A glutamine on a helix of the target, a helicase-associated domain-containing protein from Bacillota, sat at the heart of the binding site, where both the framework and CDR3 of the starting nanobody met it. All structures and outcomes described here were computed, and none was measured in an experiment.

Target sequence: MSYNRAKPSNEPQSAEKLTAELQKCVELQEVMKGVNAHWRKTGACMGAPGITEAQAAKLDEKIRTTSRSWERQPFSSYDLTNNNSQIKRLEQKLSEASRGFAGWEFAGGHAEVNTEMNRLQLFFDERPNEQQRAVLKAGGFKWAPSQDAWQRQLTDNAIYSAGRIDFIKPSDGKTVREHQPNVPARDGGAR

Starting nanobody: QVQLQESGGGLVQPGGSLRLSCAASGSIISKYIMGWYRQAPGKQRELVAAILPNGYIPYADSVKGRFTISRDNAKNTVYLQMNSLKPEDTAVYYCTALTVSLQTLYWGQGTQVTVSS

A model of the two together, with the target as the first chain:
């Protein structure tokens, strides 16, 4: 085991933390829009929803001292756009984290879901041969020496790609997809 | 417009159990991220558990194995089953509904849970 502990920086966020952060960003967006709307209607931040009187006084003072009239609204277009971009990014991360993925055993190794690193990892008992390595690279996997594993970012595409690689197919006769949580029941529907 | 009403709070001894309910009206909850938050006196509110539209359920580490969130779409209701309650679980518990597509978050009024000997 070449690396047994992640550094604090760049650690993947849990779905619980992603959910909480997403909610905070949505609340912030609501407040910013509401304050701007209140200001456009009344000319002041005082009385705006979602902020304290002290916060409103600070915003009104900032506006009164701003030399550029076109930048006077309490929260700029940049503030709104930047936070909306953060909401979109968190929604994508949460969507990926919420899909729930599981590893499996295959002949010559096993697949592992590393939620902390957000990686699908393939561990081989013996080094894959040149042809096998070419297939892994074509499937988007990269060799990670520090992990002693072939890995790629954990996404639906990673699961799909792994399911198309014959020499890592599950030993129990199920497909890679059938090993995943929340697999919809097959009803004979169209392909 | 979603309205959320919590119920089921109360006083319970340590080790006891309570079941919170959150009845929603005004919209169908199956399309929302439904959540339970709690806030103890003098502390920041914290996410306890959530249930996503696809059924995925993240829990706070402090409640894993003791609390269970569930959803009854026919009754438009979310539940929080709280077992093995501890004094540190004492808080006002709030139900939330979040829709990202409309950038809208709804809060209930809260229900008090007190765990005391």
């Amino acid at each position: 085991m070449s690396y047994n502990r992640a550094k604090p920086s760049n650690e993947p966020q849990s779905a619980e933390k992603l959910t909480a952060e997403l909610q905070k960003c949505v609340e912030l967006q609501e407040v910013m829009k509401g304050v701007n709307a209140h200001w456009r209607k009344t000319g002041a931040c005082m009385g705006a929803p979602g902020i304290t009187e002290a916060q409103a006084a600070k915003l009104d003072e900032k506006i009164r001292t701003t030399s550029r009239s076109w930048e006077r609204q309490p929260f700029s277009s940049y503030d709104l756009t930047n936070n909306n971009s953060q909401i979109k990014r968190l929604e994508q991360k949460l969507s990926e984290a919420s899909r729930g993925f599981a590893g499996w055993e295959f002949a010559g190794g096993h697949a592992e879901v590393n939620t902390e690193m957000n990686r699908l990892q393939l561990f081989f008992d013996e080094r894959p041969n040149e042809q096998q390595r070419a297939v892994l690279k074509a499937g988007g996997f990269k060799w990670a020496p520090s992990q002693d594993a072939w890995q790629r970012q954990l996404t639906d595409n990673a699961i799909y790609s792994a399911g198309r690689i014959d020499f890592i197919k599950p030993s129990d006769g199920k497909t890679v997809r059938e090993h995943q949580p929340n697999v919809p029941a097959r009803d004979g529907g169209a392909r | 417009q979603v309205q959320l009403q919590e119920s089921g709070g109360g006083l319970v001894q340590p080790g006891g159990s309570l079941r919170l309910s959150c009845a929603a009206s005004g919209s169908i909850i199956s399309k929302y991220i439904m959540g339970w938050y709690r806030q103890a006196p003098g502390k920041q509110r914290e996410l306890v558990a959530a249930i996503l539209p696809n059924g995925y359920i993240p829990y706070a580490d402090s409640v894993k194995g003791r609390f269970t969130i569930s959803r009854d779409n026919a009754k438009n209701t979310v539940y929080l089953q709280m077992n093995s309650l501890k004094p540190e679980d004492t808080a006002v518990y709030y139900c939330t509904a979040l829709t990202v597509s409309l950038q809208t978050l709804y809060w209930g009024q809260g229900t008090q849970v007190t765990v005391s000997s």

Numbering is sequential along each chain and follows no antibody scheme. The glutamine, target Q23, was hydrogen-bonded to binder Y37 and flanked by binder L98 and L105. Elsewhere in the framework, L47 lay against target E16, T19 and A20, and R45 formed a salt bridge with target E27. CDR2 covered target A15, L94 and S98, while CDR3 extended across target L22 and V26 to K33 and N84. Each candidate was made from the best binder so far, called the working design, and compared with it.

The first candidate, Y56→R with V100→L, was computed against the starting design, and the outcome was strongly negative for binding. In CDR2, Y56 had rested against target A15 and S98, and in CDR3, V100 had sat against target L22 and E91. The edited binder could not be placed reliably, so the new charge and the larger side chain could not be judged separately.

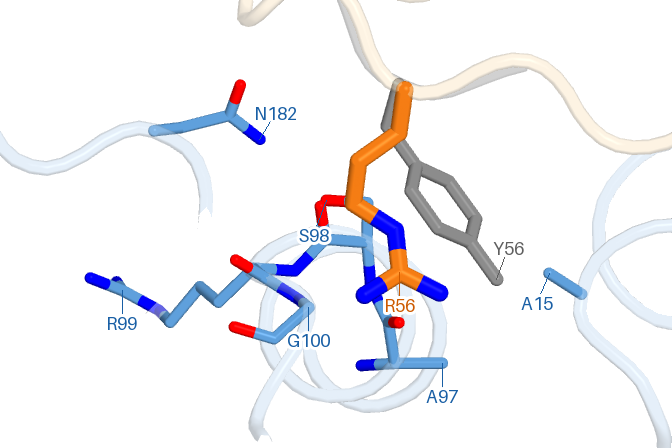
Y56→R overlaid on the earlier pose near target A15, A97 and S98, with the old side chain gray, the new one orange and target residues blue. In every panel, a dashed line is a polar contact in that particular model; the text follows the consensus of the predictions, so the two can differ.

The binder bearing Y56→L, P58→W and L105→A was predicted to engage the target far less tightly than the working design did. In CDR2, P58 had fitted against target A15 and E16, while L105 had contacted target Q23 and hydrogen-bonded through its backbone to target E30. No dependable pose emerged. Tryptophan may have crowded the proline's site, or the smaller side chains may have left gaps.

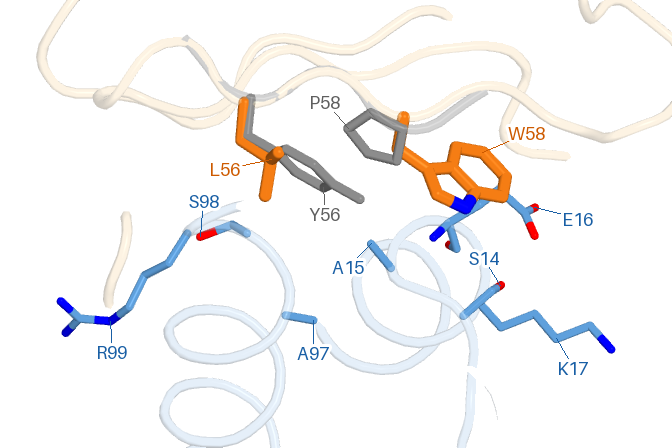
Y56→L and P58→W overlaid on the earlier pose near target A15, E16 and S98.

When T96→I and L105→N were introduced in CDR3, the prediction was much looser binding. Binder T96 had only grazed target Q23, whereas L105 had leaned on it. Asparagine offers less nonpolar surface than leucine, a possible cost, but the resulting complex was too uncertain to confirm this.

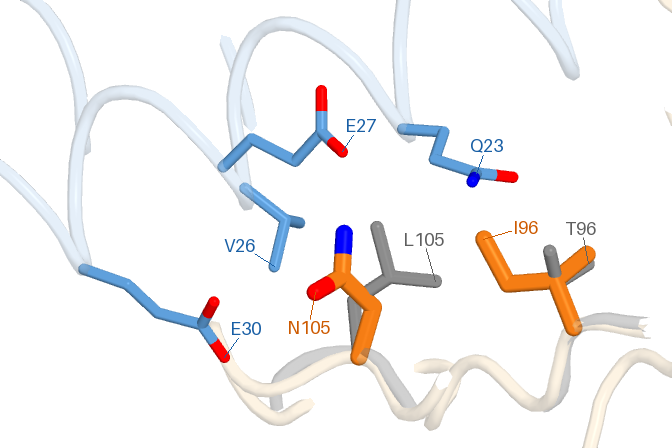
L105→N and T96→I overlaid on the earlier pose near target Q23, V26, E27 and E30.

The computed verdict on P58→H, Y59→R and T96→Q was sharply affinity-reducing. The compact proline beside target A15 and E16 gave way to a larger, polar ring. In CDR2, Y59 had brushed target E16, so arginine there might have offered a complementary charge, but there was no trustworthy pose in which to look for that pairing.

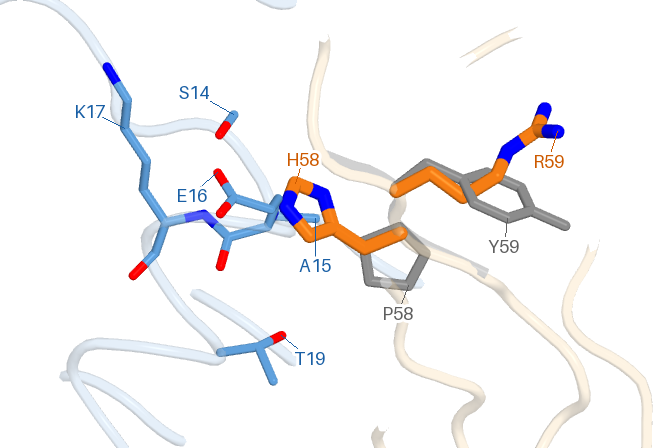
P58→H and Y59→R overlaid on the earlier pose near target A15, E16 and T19.

The variant with I33→M, T96→Q and V100→H lost much of its predicted affinity. In CDR1, I33 had lightly touched target T19, L22 and L94. Histidine at binder position 100 may have been too bulky or polar beside target L22, although the new contacts were uncertain and any of the edits could have contributed.

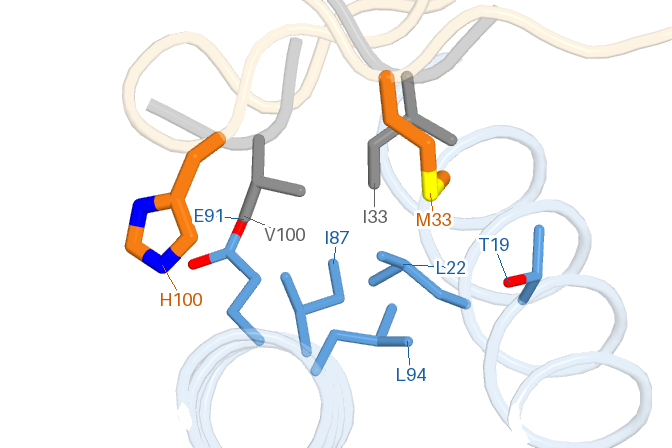
V100→H and I33→M with target T19, L22, I87, E91 and L94.

In modelled binding, the candidate with A50→L, L98→P and T104→R was severely impaired. Binder L98 had covered target L22, Q23 and V26, while A50 in CDR2 had just reached target T19, and T104 in CDR3 had skimmed target V26 and E30. The candidate found no convincing placement. Proline restricts the backbone and removes its amide hydrogen, so it may have distorted CDR3.

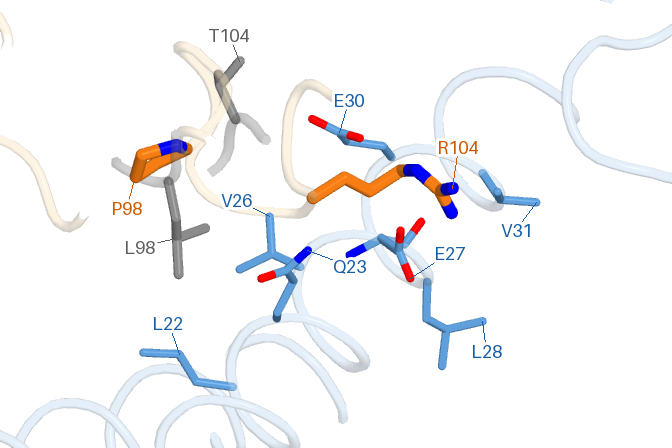
L98→P and T104→R overlaid on the earlier pose near target L22, Q23, V26 and E30.

Computed against the working design, Y56→S with V100→W came out strongly negative for binding. Serine removed the ring that had met target A15 and S98, and tryptophan demanded much more room than valine beside target L22 and E91. With the pose unresolved, lost contact and crowding both remained plausible.

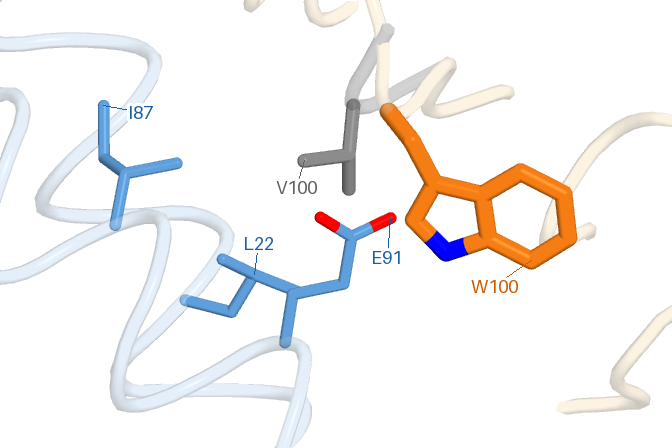
V100→W overlaid on the earlier pose near target L22, I87 and E91.

The binder bearing N54→V and Y59→F, both in CDR2, was expected to hold the target far less tightly than the working design did. Binder N54 had hydrogen-bonded to target S98, which a valine side chain cannot do, while Y59 had made only glancing contact with target E16. The lost bond was a reasonable suspect, but neither edit was tried alone and no reliable complex was obtained.

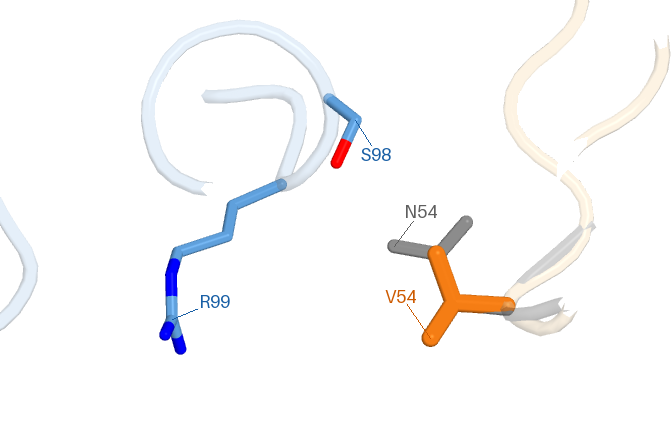
N54→V overlaid on the earlier pose near target S98 and R99.

When I29→V and Y56→F were introduced, the prediction was tighter binding. Position 29 in CDR1 had no lasting target contact before or after. Binder F56 kept the ring against target A15 and S98 and also reached A97, although the salt bridge from binder R45 to target E27 disappeared. Dropping the hydroxyl may have suited this alanine-lined patch, but an indirect effect of V29 was also possible. Both edits entered the working design.

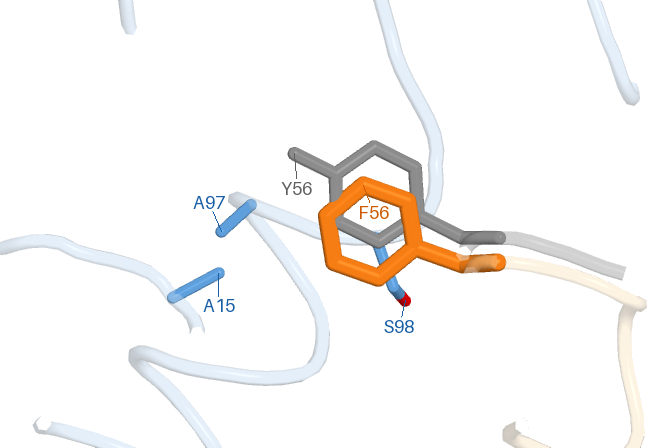
Y56→F with target A15, A97 and S98.

The prediction marked I33→D, Y59→N and T96→R as strongly affinity-reducing. Binder R96 gained a hydrogen bond to target Q23 and binder N59 settled against target E16, but D33 retained only a faint touch on target L22. The pose shifted, costing binder Y37 its hydrogen bond to target Q23 and binder L47 its contacts with target E16 and A20. A carboxylate near target leucines, or a long arginine in a confined space, may have displaced the binder.

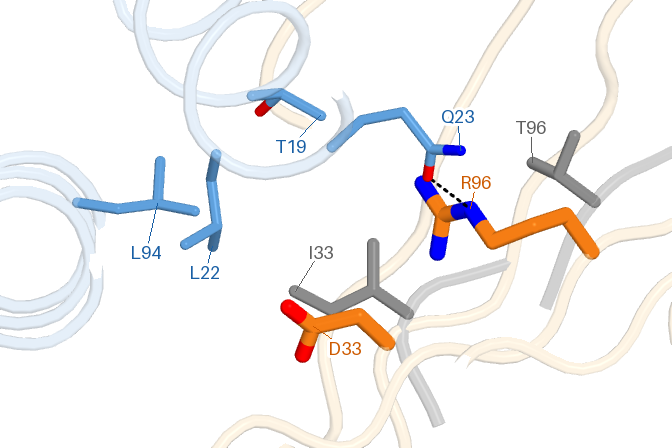
I33→D and T96→R with target T19, L22, Q23 and L94.

The I28→P, K31→D and T104→K variant gained predicted affinity. Neither of the CDR1 positions, 28 and 31, held a stable target contact in either form, and K104 only skimmed target V26 and E30, as threonine had. The salt bridge from binder R45 to target E27 returned. Lysine may have complemented the nearby glutamates and proline may have stiffened CDR1, but contacts at the edited positions did not explain the gain. All three edits were carried forward.

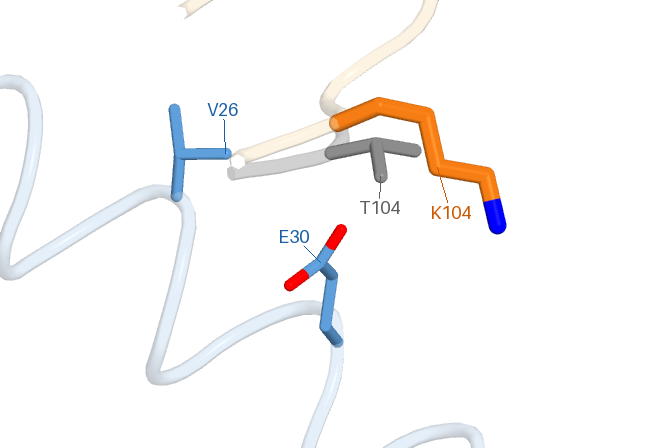
T104→K with target V26 and E30.

Binding-wise, the candidate with L52→T, Y59→F and L98→A was predicted to be greatly impaired. In CDR2, L52 had lain against target L94, and in CDR3, L98 had spanned target L22, Q23 and V26. Shortening both leucines probably stripped away useful hydrophobic contact, though the binder could not be positioned well enough to show it.

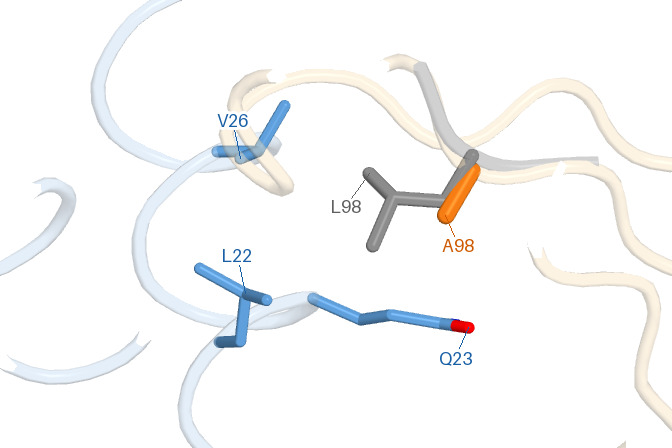
L98→A overlaid on the earlier pose near target L22, Q23 and V26.

The CDR3 edits L98→T, V100→N and Q103→L were computed against the working design, with a negative outcome for binding. Binder T98 hydrogen-bonded to target Q23 in place of leucine's broader contact, and N100 let go of target L22 and E91. Binder L103 lost glutamine's hydrogen bonds to target K33 and N84 and merely grazed V26 and E30. The new bond apparently did not repay these losses.

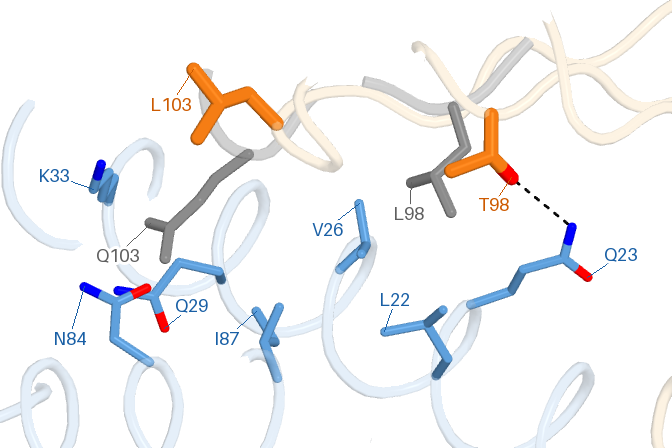
Q103→L and L98→T with target L22, Q23, V26, K33 and N84.

The binder bearing T96→N, T99→D and L102→A in CDR3 was modelled as engaging the target more tightly than the working design did. Binder N96 touched target Q23 only lightly, like threonine, and positions 99 and 102 still had no persistent contact. Binder L105 traded target Q23 for V26, and binder Y37 lost its hydrogen bond to target Q23. A small adjustment of the loop may have helped, but the contacts gave no clear cause. The working design took on all three edits.

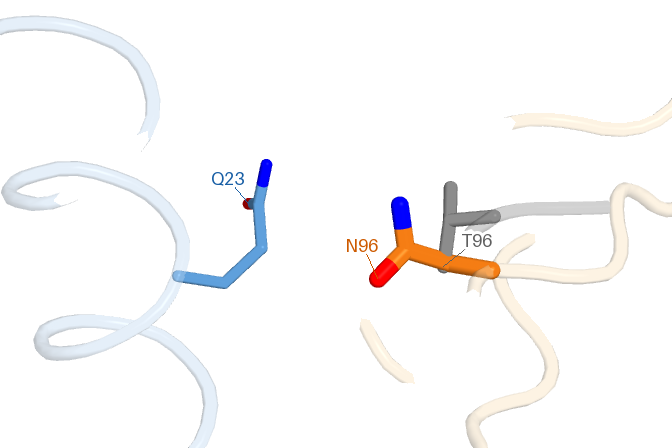
T96→N with target Q23.

When F56→Y, N96→T and K104→T restored three starting residues, the prediction was looser binding. Contacts at those positions stayed the same. Binder Y37 regained its hydrogen bond to target Q23, binder K64 formed a salt bridge with target E116, and binder L105 switched from target V26 back to Q23. The decline despite added polar contacts suggested that at least one of F56, N96 and K104 was useful, and they were retained.

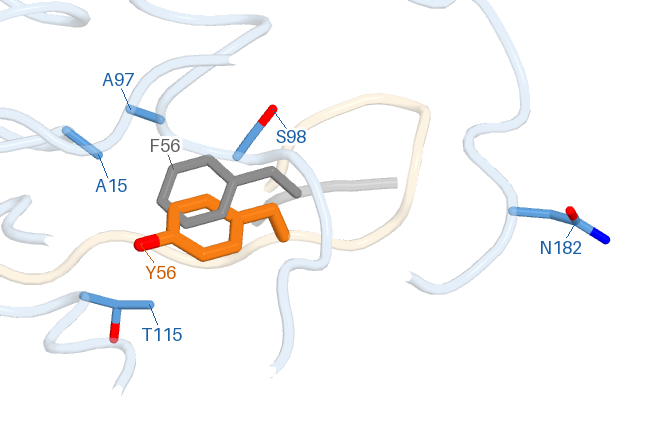
F56→Y with target A15, A97 and S98.

The best design overall carried I28→P, I29→V, K31→D, Y56→F, T96→N, T99→D, L102→A and T104→K. Its predicted binding was far better than that of the start, and its interface was modelled with confidence.

Final nanobody: QVQLQESGGGLVQPGGSLRLSCAASGSPVSDYIMGWYRQAPGKQRELVAAILPNGFIPYADSVKGRFTISRDNAKNTVYLQMNSLKPEDTAVYYCNALDVSAQKLYWGQGTQVTVSS

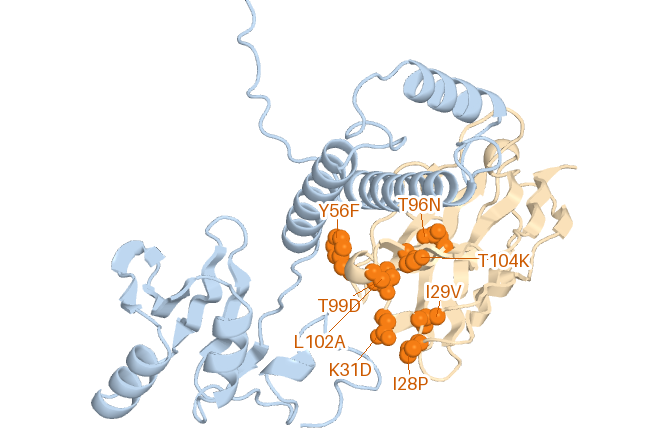
The final complex, with the target pale blue, the binder pale orange and side chains that differ from the start as orange spheres.

The predictions favored a largely nonpolar binder surface along the target's helices. Binder Y37, L98 and W107 surrounded target Q23, binder L105 covered target V26 and E27, and binder L47 met target E16, T19 and A20. The favored design also had a leucine at 52 for target L94, a compact valine at 100 for target L22 and E91, and a phenyl ring at 56 and proline at 58 around target A15. Amide side chains at 54 and 103 supplied hydrogen bonds, the former to target S98 and the latter to target K33 and N84.

The predictions disfavored candidates that shortened the contacting leucines, removed the ring at 56, enlarged 58 or 100, made 54 or 103 nonpolar, or put charges at 33 and 96. Extra hydrogen bonds to target Q23 did not ensure better computed binding. Because edits always came in groups, these preferences were inferred from combinations. The predicted gains came from preserving the character of the main contact residues while editing positions that touched the target lightly or not at all.